Editing a helical minibinder against RcsF

The target was RcsF from Motilimonas, a protein of the bacterial Rcs envelope stress response. Its binding site consisted mainly of beta strands, bordered by an acidic loop and a lysine from a helix.

Target sequence: MRKTTLLSTCILVSFVSGCSNYRFHSNVDKENFEQYFKPSQVKVYEKAELAELNYIPLTTVEGSVCKQLEHEAKPTFADARTQARLAAADAGANGIIFSSCIETQDEVCIEATLCYGQAIKVAQ

Starting binder, 66 residues: DKERTEILREILIILRRMKRRLKRFMKASAEFGGFSPVGAVIYYMYKEVDKFSQYIRKLLIEAENQ

Modelled complex:
């Protein structure tokens, strides 16, 4: 009985189909498509980099991570910065300038991290 | 005379807690009645705290990126 040959054939067909879809959409809306999926594409800028670029400031953003229970992972500044990038994407930004991060706590969060930044739109 | 950025961070922490409480009240208000004068006041307060928070964030960012 030869079962491995059938599995290999199905895998190859799936890969070819994936590549075809990629070419099918090389049309008018490629830039709009990328904008809709850009929550993960907010670039971190340094102030010096922006002196030579055209950009507009949007809103300020805050990223936060809250640990409510002892078994949960310890919040990090990196996690809070990721949340700030997502908040910037939600505001329509393609860039962010980070400021300070803070460790804190309150009546809900036994540990929390906060990071602040300026959401920006850099001209393409 | 105290370090300005430390004061601004403390203000932001306070405002974050206020926004969280107002957000809880807005959610509860919406579940129980749609439009009410209390719900409208809570919404207005949330918007004002959010504006003030954005202003303080801007000051902090400017102070730290000099």
């Amino acid at each position: 009985m030869r079962k491995t040959t059938l599995l290999s054939t199905c895998i190859l067909v799936s890969f070819v189909s994936g590549c075809s879809n990629y070419r099918f959409h090389s049309n008018v809306d490629k830039e709009n498509f990328e904008q809709y999926f850009k929550p993960s594409q907010v670039k971190v800028y340094e102030k010096a980099e922006l002196a030579e670029l055209n950009y507009i400031p949007l809103t300020t953003v805050e990223g936060s991570v809250c640990k409510q229970l002892e078994h949960e992972a310890k919040p990090t500044f990196a996690d809070a910065r990721t949340q700030a990038r997502l908040a910037a994407a939600d505001a329509g930004a393609n860039g962010i300038i980070f400021s300070s991060c803070i460790e804190t706590q309150d009546e809900v969060c036994i540990e929390a991290t906060l990071c602040y930044g300026q959401a920006i739109k850099v001209a393409q | 005379d105290k370090e300005r950025t430390e004061i601004l961070r403390e203000i932001l922490i306070i405002l974050r807690r206020m926004k969280r409480r107002l957000k809880r009240f807005m959610k509860a208000s919406a579940e129980f009645g749609g439009f009410s004068p209390v719900g409208a006041v809570i919404y207005y307060m949330y918007k004002e705290v959010d504006k003030f928070s954005q202003y303080i964030r801007k000051l902090l960012i400017e102070a730290e990126n000099q």

All structures here were computed rather than measured, so every effect on binding should be read as a prediction.

At the start, the binder's first helix presented arginines to the target loop around Asp106 and Glu107, while its second helix met the strands through Arg57, Ile61 and Glu64. Each variant was made from the incumbent, the best design so far, and compared with it.

The variant with R21Q, R57H and I61V was predicted to bind far worse. Binder Arg21 and Arg57 had formed salt bridges with target Glu107 and Glu62, respectively, and Ile61 had rested on target Thr60, Gly117 and Gln118. The variant could not be placed reliably. Glutamine is neutral and histidine usually so, making lost charge pairing a plausible cause.

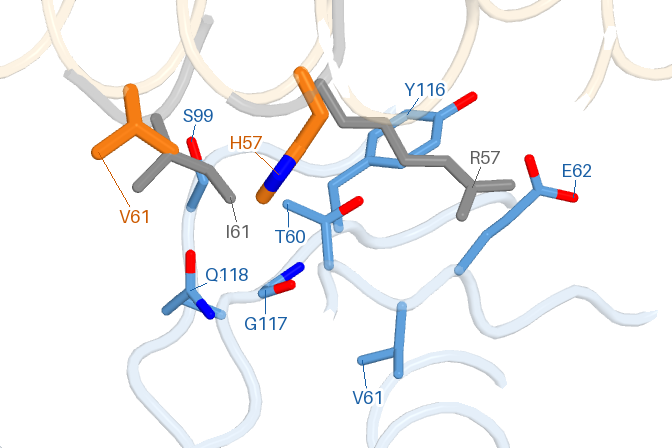
R57H and I61V near target Thr60, Glu62 and Tyr116, with old side chains gray, new ones orange and target residues blue. Here and below, any dashes link polar atoms that lie close in one sampled model; the text follows the consensus of the predictions, so the two can differ.

Combining L12M, R17T and I61N was predicted to diminish binding greatly. Binder Leu12 had touched target Tyr116, and binder Arg17 had hydrogen-bonded to the backbone of target Gln105. No dependable pose emerged. Asparagine at binder position 61 may have been costly, since burying an amide strips away water without necessarily supplying new hydrogen-bond partners.

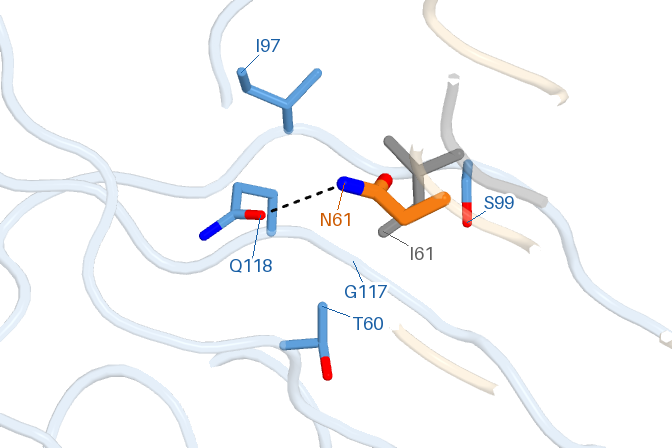
I61N beside target Thr60, Gly117 and Gln118.

With R20N, R57E and E64L, the design was far less likely to bind, by the model. The edits removed the binder side chains that had paired with target Asp106 and Glu62 and hydrogen-bonded to target Ser99 and Ser100. The new arrangement was uncertain, but a glutamate in place of binder Arg57 could have repelled target Glu62.

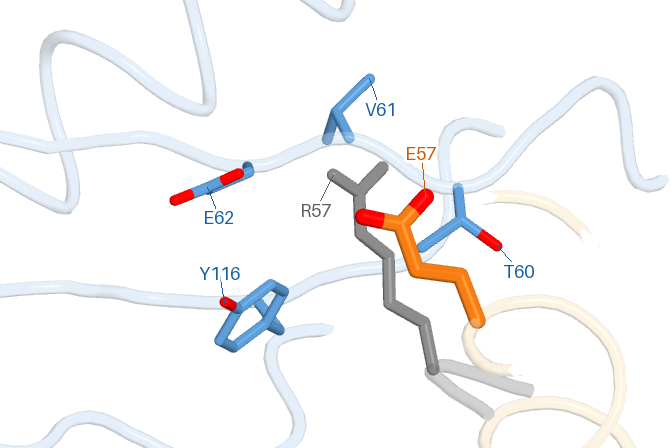
R57E with target Thr60, Glu62 and Tyr116.

The edits M26I, A30E, Y43K and I61V outperformed the starting design in silico and were carried forward. Binder positions 26, 30 and 43 made no lasting target contact before or after, and the smaller Val61 kept isoleucine's partners. Nearby, target Thr60 gained a hydrogen bond from binder Arg57 and packing from binder Lys58, while binder Glu64 lost its bond to target Ser99. Valine may have let the helix settle differently, though effects of the other edits on the fold could equally have mattered.

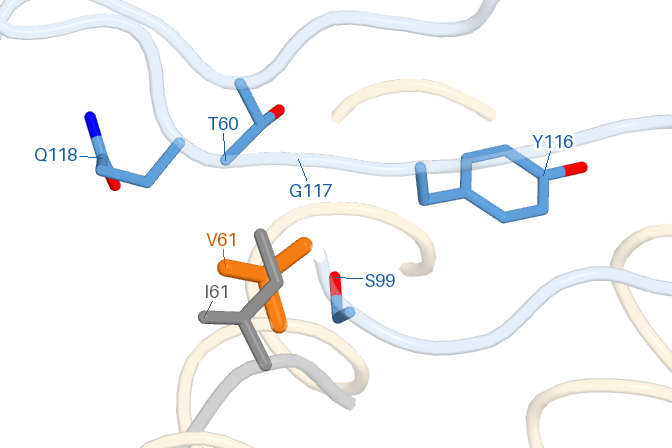
I61V against target Thr60, Gly117 and Gln118.

A variant carrying R20E, R57P and E64A was expected to be a much weaker binder than this new incumbent. It adopted a different pose, in which none of the edited positions held steadily to the target, giving up their links to target Asp106, Glu62 and Ser100. Charge reversal beside the acidic loop probably hurt, as may proline, which lacks the backbone hydrogen that a helix uses for bonding.

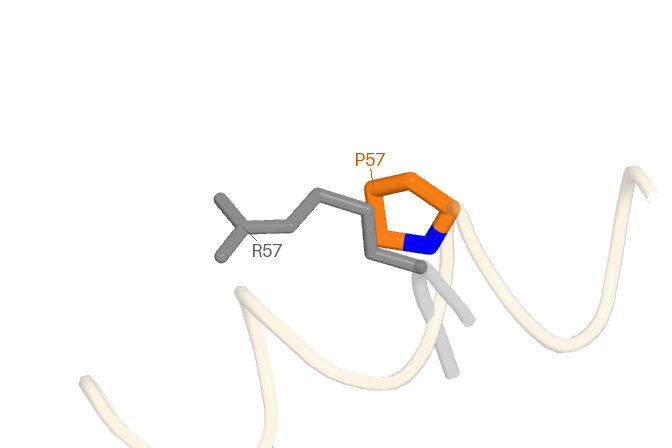
R57P, with the earlier binder overlaid on the new pose.

The pair E64H and N65Q underperformed by a wide margin in silico. Binder Gln65 preserved the backbone hydrogen bond to target Lys47. Binder His64, however, traded glutamate's bonds with target Ser100 for one to the backbone of target Ser99, and binder Arg57 lost its hydrogen bonds to target Thr60. The disturbance thus seemed to reach about two turns along the helix.

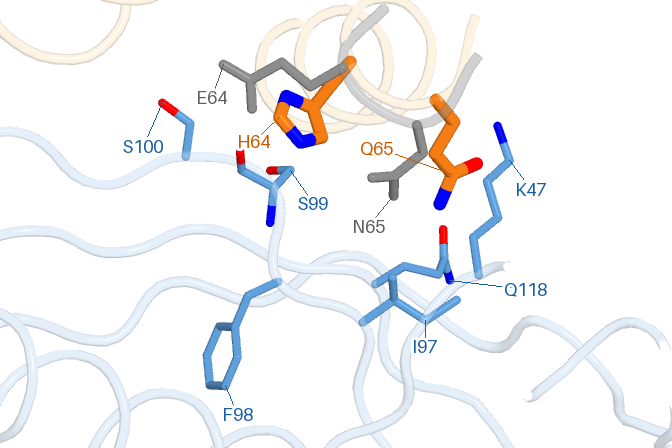
E64H and N65Q near target Lys47, Ser99 and Ser100.

Together, I13T, R57S, V61T and N65F were predicted to diminish binding sharply, and no trustworthy pose was found. Binder Ile13 had lain against target Ile102 and Thr104, and binder Val61 against target Thr60 and Gly117. Threonine made both positions more polar, while serine offered neither the reach nor the charge that arginine had used to engage target Glu62. Any of these could have contributed.

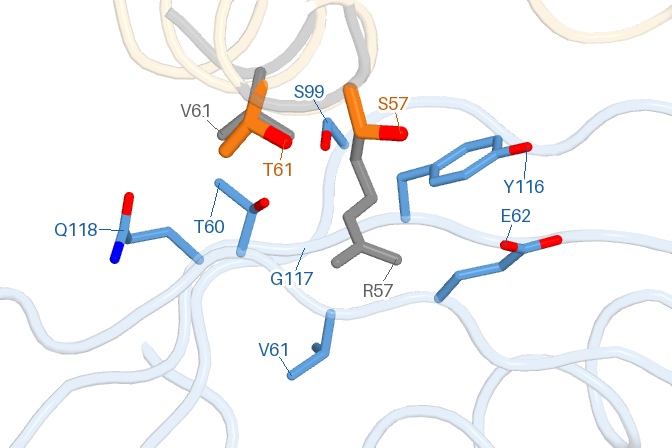
R57S and V61T near target Thr60, Glu62 and Gly117.

The variant with L12Y and R17T was predicted to bind better and became the incumbent. Where binder Leu12 had packed against target Tyr116, Tyr12 touched target Glu62 and hydrogen-bonded to it, which a leucine side chain cannot do. Binder Arg16 switched its salt bridge from target Asp106 to Glu62, and binder Arg9 gained a bond to target Tyr116. Binder Thr17 gave up the bond to target Gln105 and only grazed the loop. Tyrosine looked the likelier source of the gain, but was not tested alone.

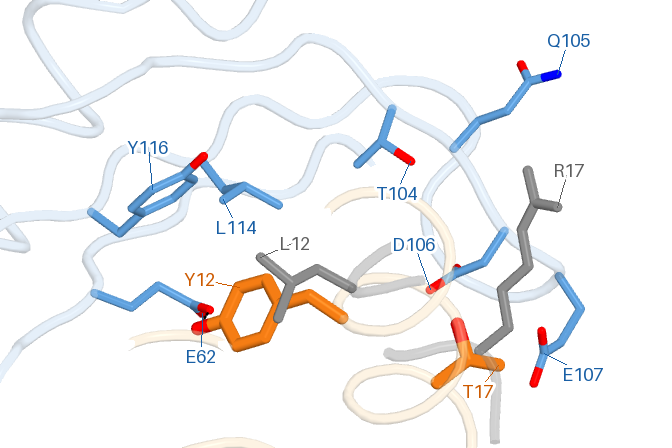
L12Y and R17T among target Glu62, Gln105, Asp106 and Tyr116.

Introducing R9T, L60E, E64Y and Q66N made the design much less likely to bind, by the model. Binder Arg9 and Glu64 had both hydrogen-bonded to target Ser100 and Tyr116, and binder Leu60 had leaned on that tyrosine. The variant's position was unresolved. Altering the polar network while putting a charge into the neighboring hydrophobic contact plausibly undermined this whole patch.

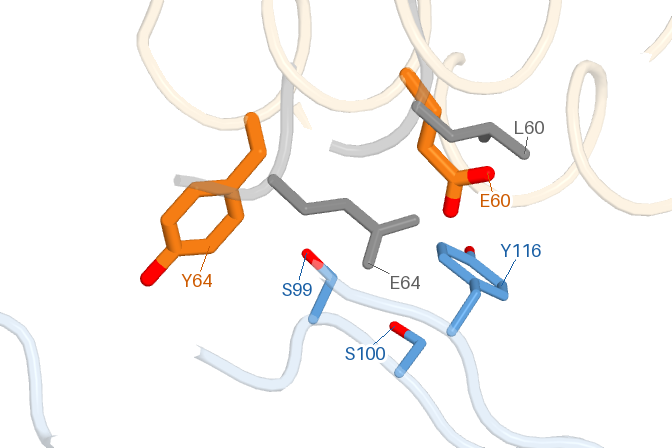
L60E and E64Y beside target Ser99, Ser100 and Tyr116.

The edits I7E and R16F were predicted to boost binding, and both were kept. Binder position 7 had no stable target contact in either form. Binder Arg16 had bonded to target Glu62 and Ser64, whereas Phe16 lay across target Ser64, Thr104 and Leu114. Binder Lys19 took over the salt bridge to target Glu62, and binder Tyr12 gained packing with target Leu114 and Tyr116. An aromatic ring apparently suited this uncharged patch of strand, with a neighbor supplying the charge.

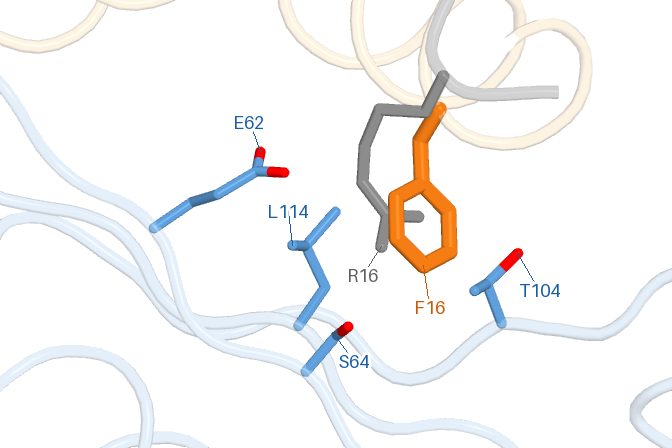
R16F with target Glu62, Ser64, Thr104 and Leu114.

With K19A and R20I, the design was expected to be a far weaker binder, and it had no reliable pose. Binder Lys19 had paired with target Glu62, while binder Arg20 had paired with target Asp106 and touched Cys66 and Cys109. Neither replacement could form a salt bridge, and losing both together may have been too costly.

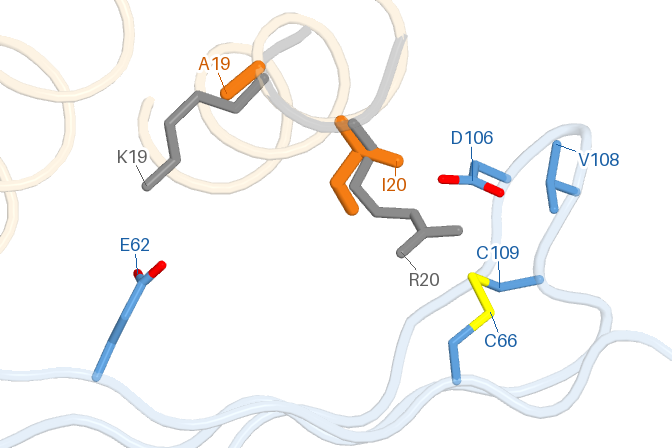
K19A and R20I near target Glu62, Cys66, Asp106 and Cys109.

The combination of R20D and E64D greatly underperformed the incumbent in silico, leaving the new contacts undetermined. Aspartate at binder position 20 would have faced the like charge of target Asp106. At binder position 64 it kept the charge but was one carbon shorter, perhaps too short to bond with target Ser100 and Tyr116.

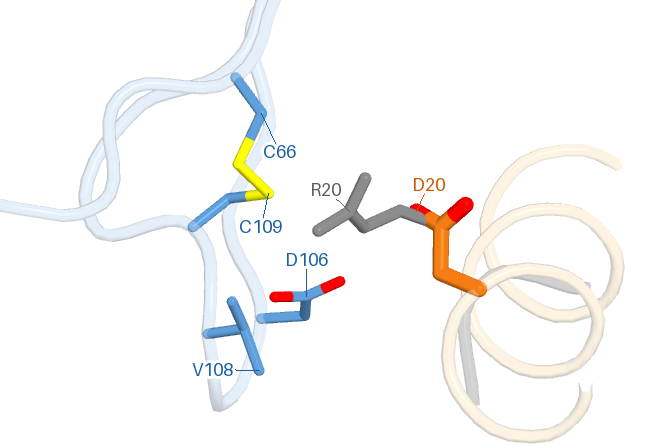
R20D beside target Asp106, Val108 and Cys109.

A variant pairing L60F with E64D was predicted to bind much worse and could not be positioned with confidence. Both original binder residues had contacted target Tyr116. Although the edits preserved chemical class, a bulkier hydrophobe beside a shorter acid may have spoiled the fit around that ring.

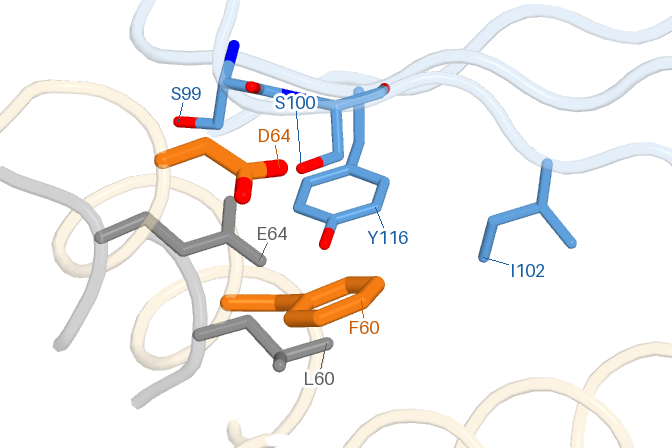
L60F and E64D near target Ser99, Ser100 and Tyr116.

The variant with T17K, R20Q and N65L was expected to be a stronger binder and replaced the incumbent. Unlike threonine, binder Lys17 reached the backbone of target Gln105 with a hydrogen bond and packed along Thr104 and Asp106. Binder Leu65 kept its backbone bond to target Lys47 and added packing against Ile97 and Ser99. Binder Gln20 lost the salt bridge to target Asp106 but rested on Val108 and Cys109, so that bridge was dispensable in this setting. The added contacts plausibly outweighed its loss.

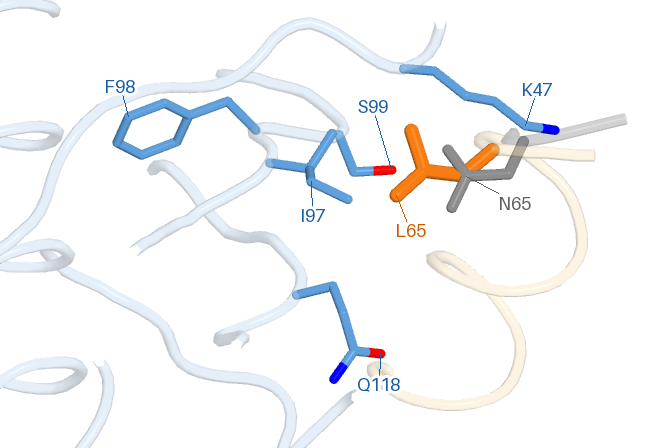
N65L with target Lys47, Ile97 and Ser99.

The set R24Q, L60Y, E64Y and L65F was predicted to diminish binding severely, with no credible pose. It removed binder Arg24, the partner of target Glu107, and the carboxylate that had bonded to target Ser99, Ser100 and Tyr116. Three new aromatic rings close together may also have crowded the strands.

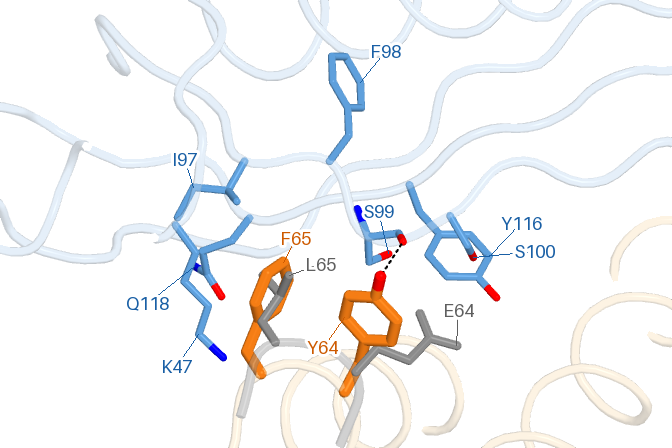
E64Y and L65F near target Ile97, Ser99, Ser100 and Tyr116.

With R9Q and R21K, the design was predicted to bind about as well as the incumbent, which stayed. Binder Gln9 retained the contact with target Ile102 and added a hydrogen bond to Tyr116. Binder Lys21 kept the salt bridge to target Glu107 and added one to Asp106, while binder Gln20 lost touch with target Val108. The extra polar contacts brought no evident benefit.

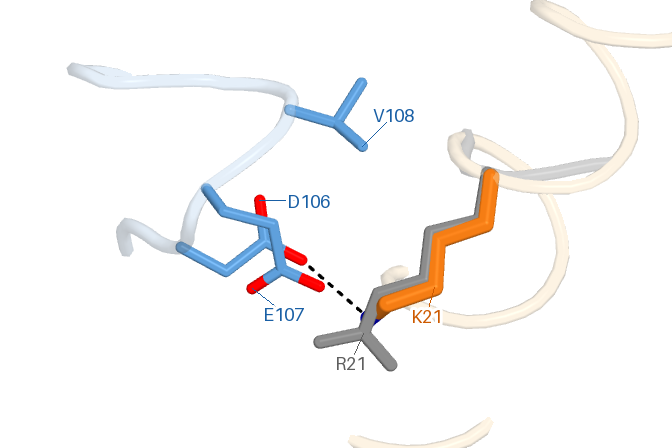
R21K beside target Asp106, Glu107 and Val108.

The edits I13V, R24K, F25M and S29L performed about the same as the incumbent in silico and were not adopted. Binder Val13 still met target Ile102 and also touched Thr104, while binder Lys24 exchanged the salt bridge with target Glu107 for packing on Val108. Binder positions 25 and 29 had no persistent target contact either way. Small gains and losses may have canceled.

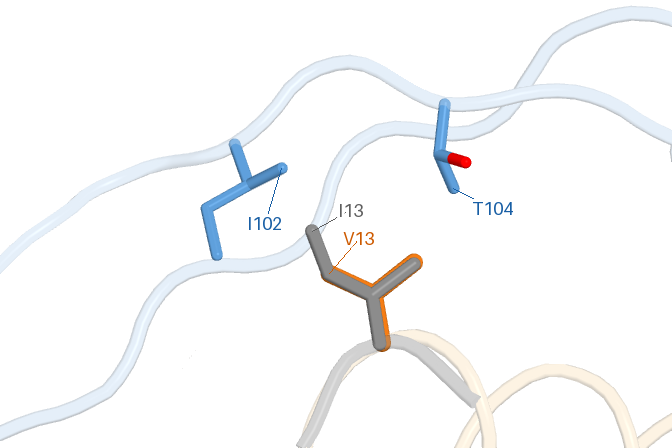
I13V against target Ile102 and Thr104.

A variant with F16H, K17I, L60R and V61A was far less likely to bind, by the model, and its placement was uncertain. Histidine offered a smaller, more polar ring to target Leu114, and isoleucine's side chain could not bond to target Gln105. Arginine put a charge beside target Tyr116, and alanine left less bulk against target Thr60. The individual costs could not be separated.

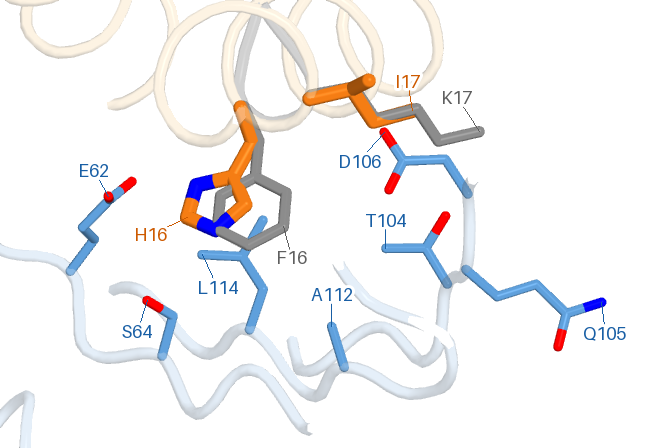
F16H and K17I near target Thr104, Gln105, Asp106 and Leu114.

The best design overall was the one formed by adding T17K, R20Q and N65L, and it was predicted to bind far better than the start. In all, it differed from the start by I7E, L12Y, R16F, R17K, R20Q, M26I, A30E, Y43K, I61V and N65L.

Final sequence: DKERTEELREIYIILFKMKQRLKRFIKASEEFGGFSPVGAVIKYMYKEVDKFSQYIRKLLVEAELQ

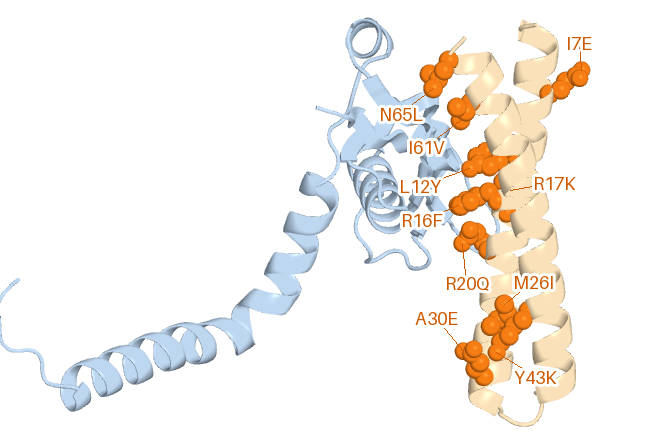
The final complex, with the target pale blue, the binder pale orange and side chains that differ from the start as orange spheres.

Because edits always came in groups, the preferences of single positions remained inferences. On the binder's second helix, the predictions favored Arg57 to engage target Thr60 and Glu62, Leu60 and Val61 for aliphatic packing around target Tyr116, Glu64 to reach the hydroxyl-bearing target Ser99, Ser100 and Tyr116, and Leu65 to cover target Ile97.

On the binder's first helix, they favored aromatic Tyr12 and Phe16 over target Leu114, Lys19 opposite target Glu62, and long, positive side chains at positions 17 and 21 toward the acidic loop. Neutral glutamine served at binder position 20, and positions 9, 13, 21 and 24 tolerated modest substitutions.

The predictions argued against acids at binder positions 20 and 57, proline within the second helix, and polar or very small residues at position 61. Above all, they favored preserving binder Arg57, Leu60 and Glu64, since every variant that replaced any of them was predicted to bind far worse.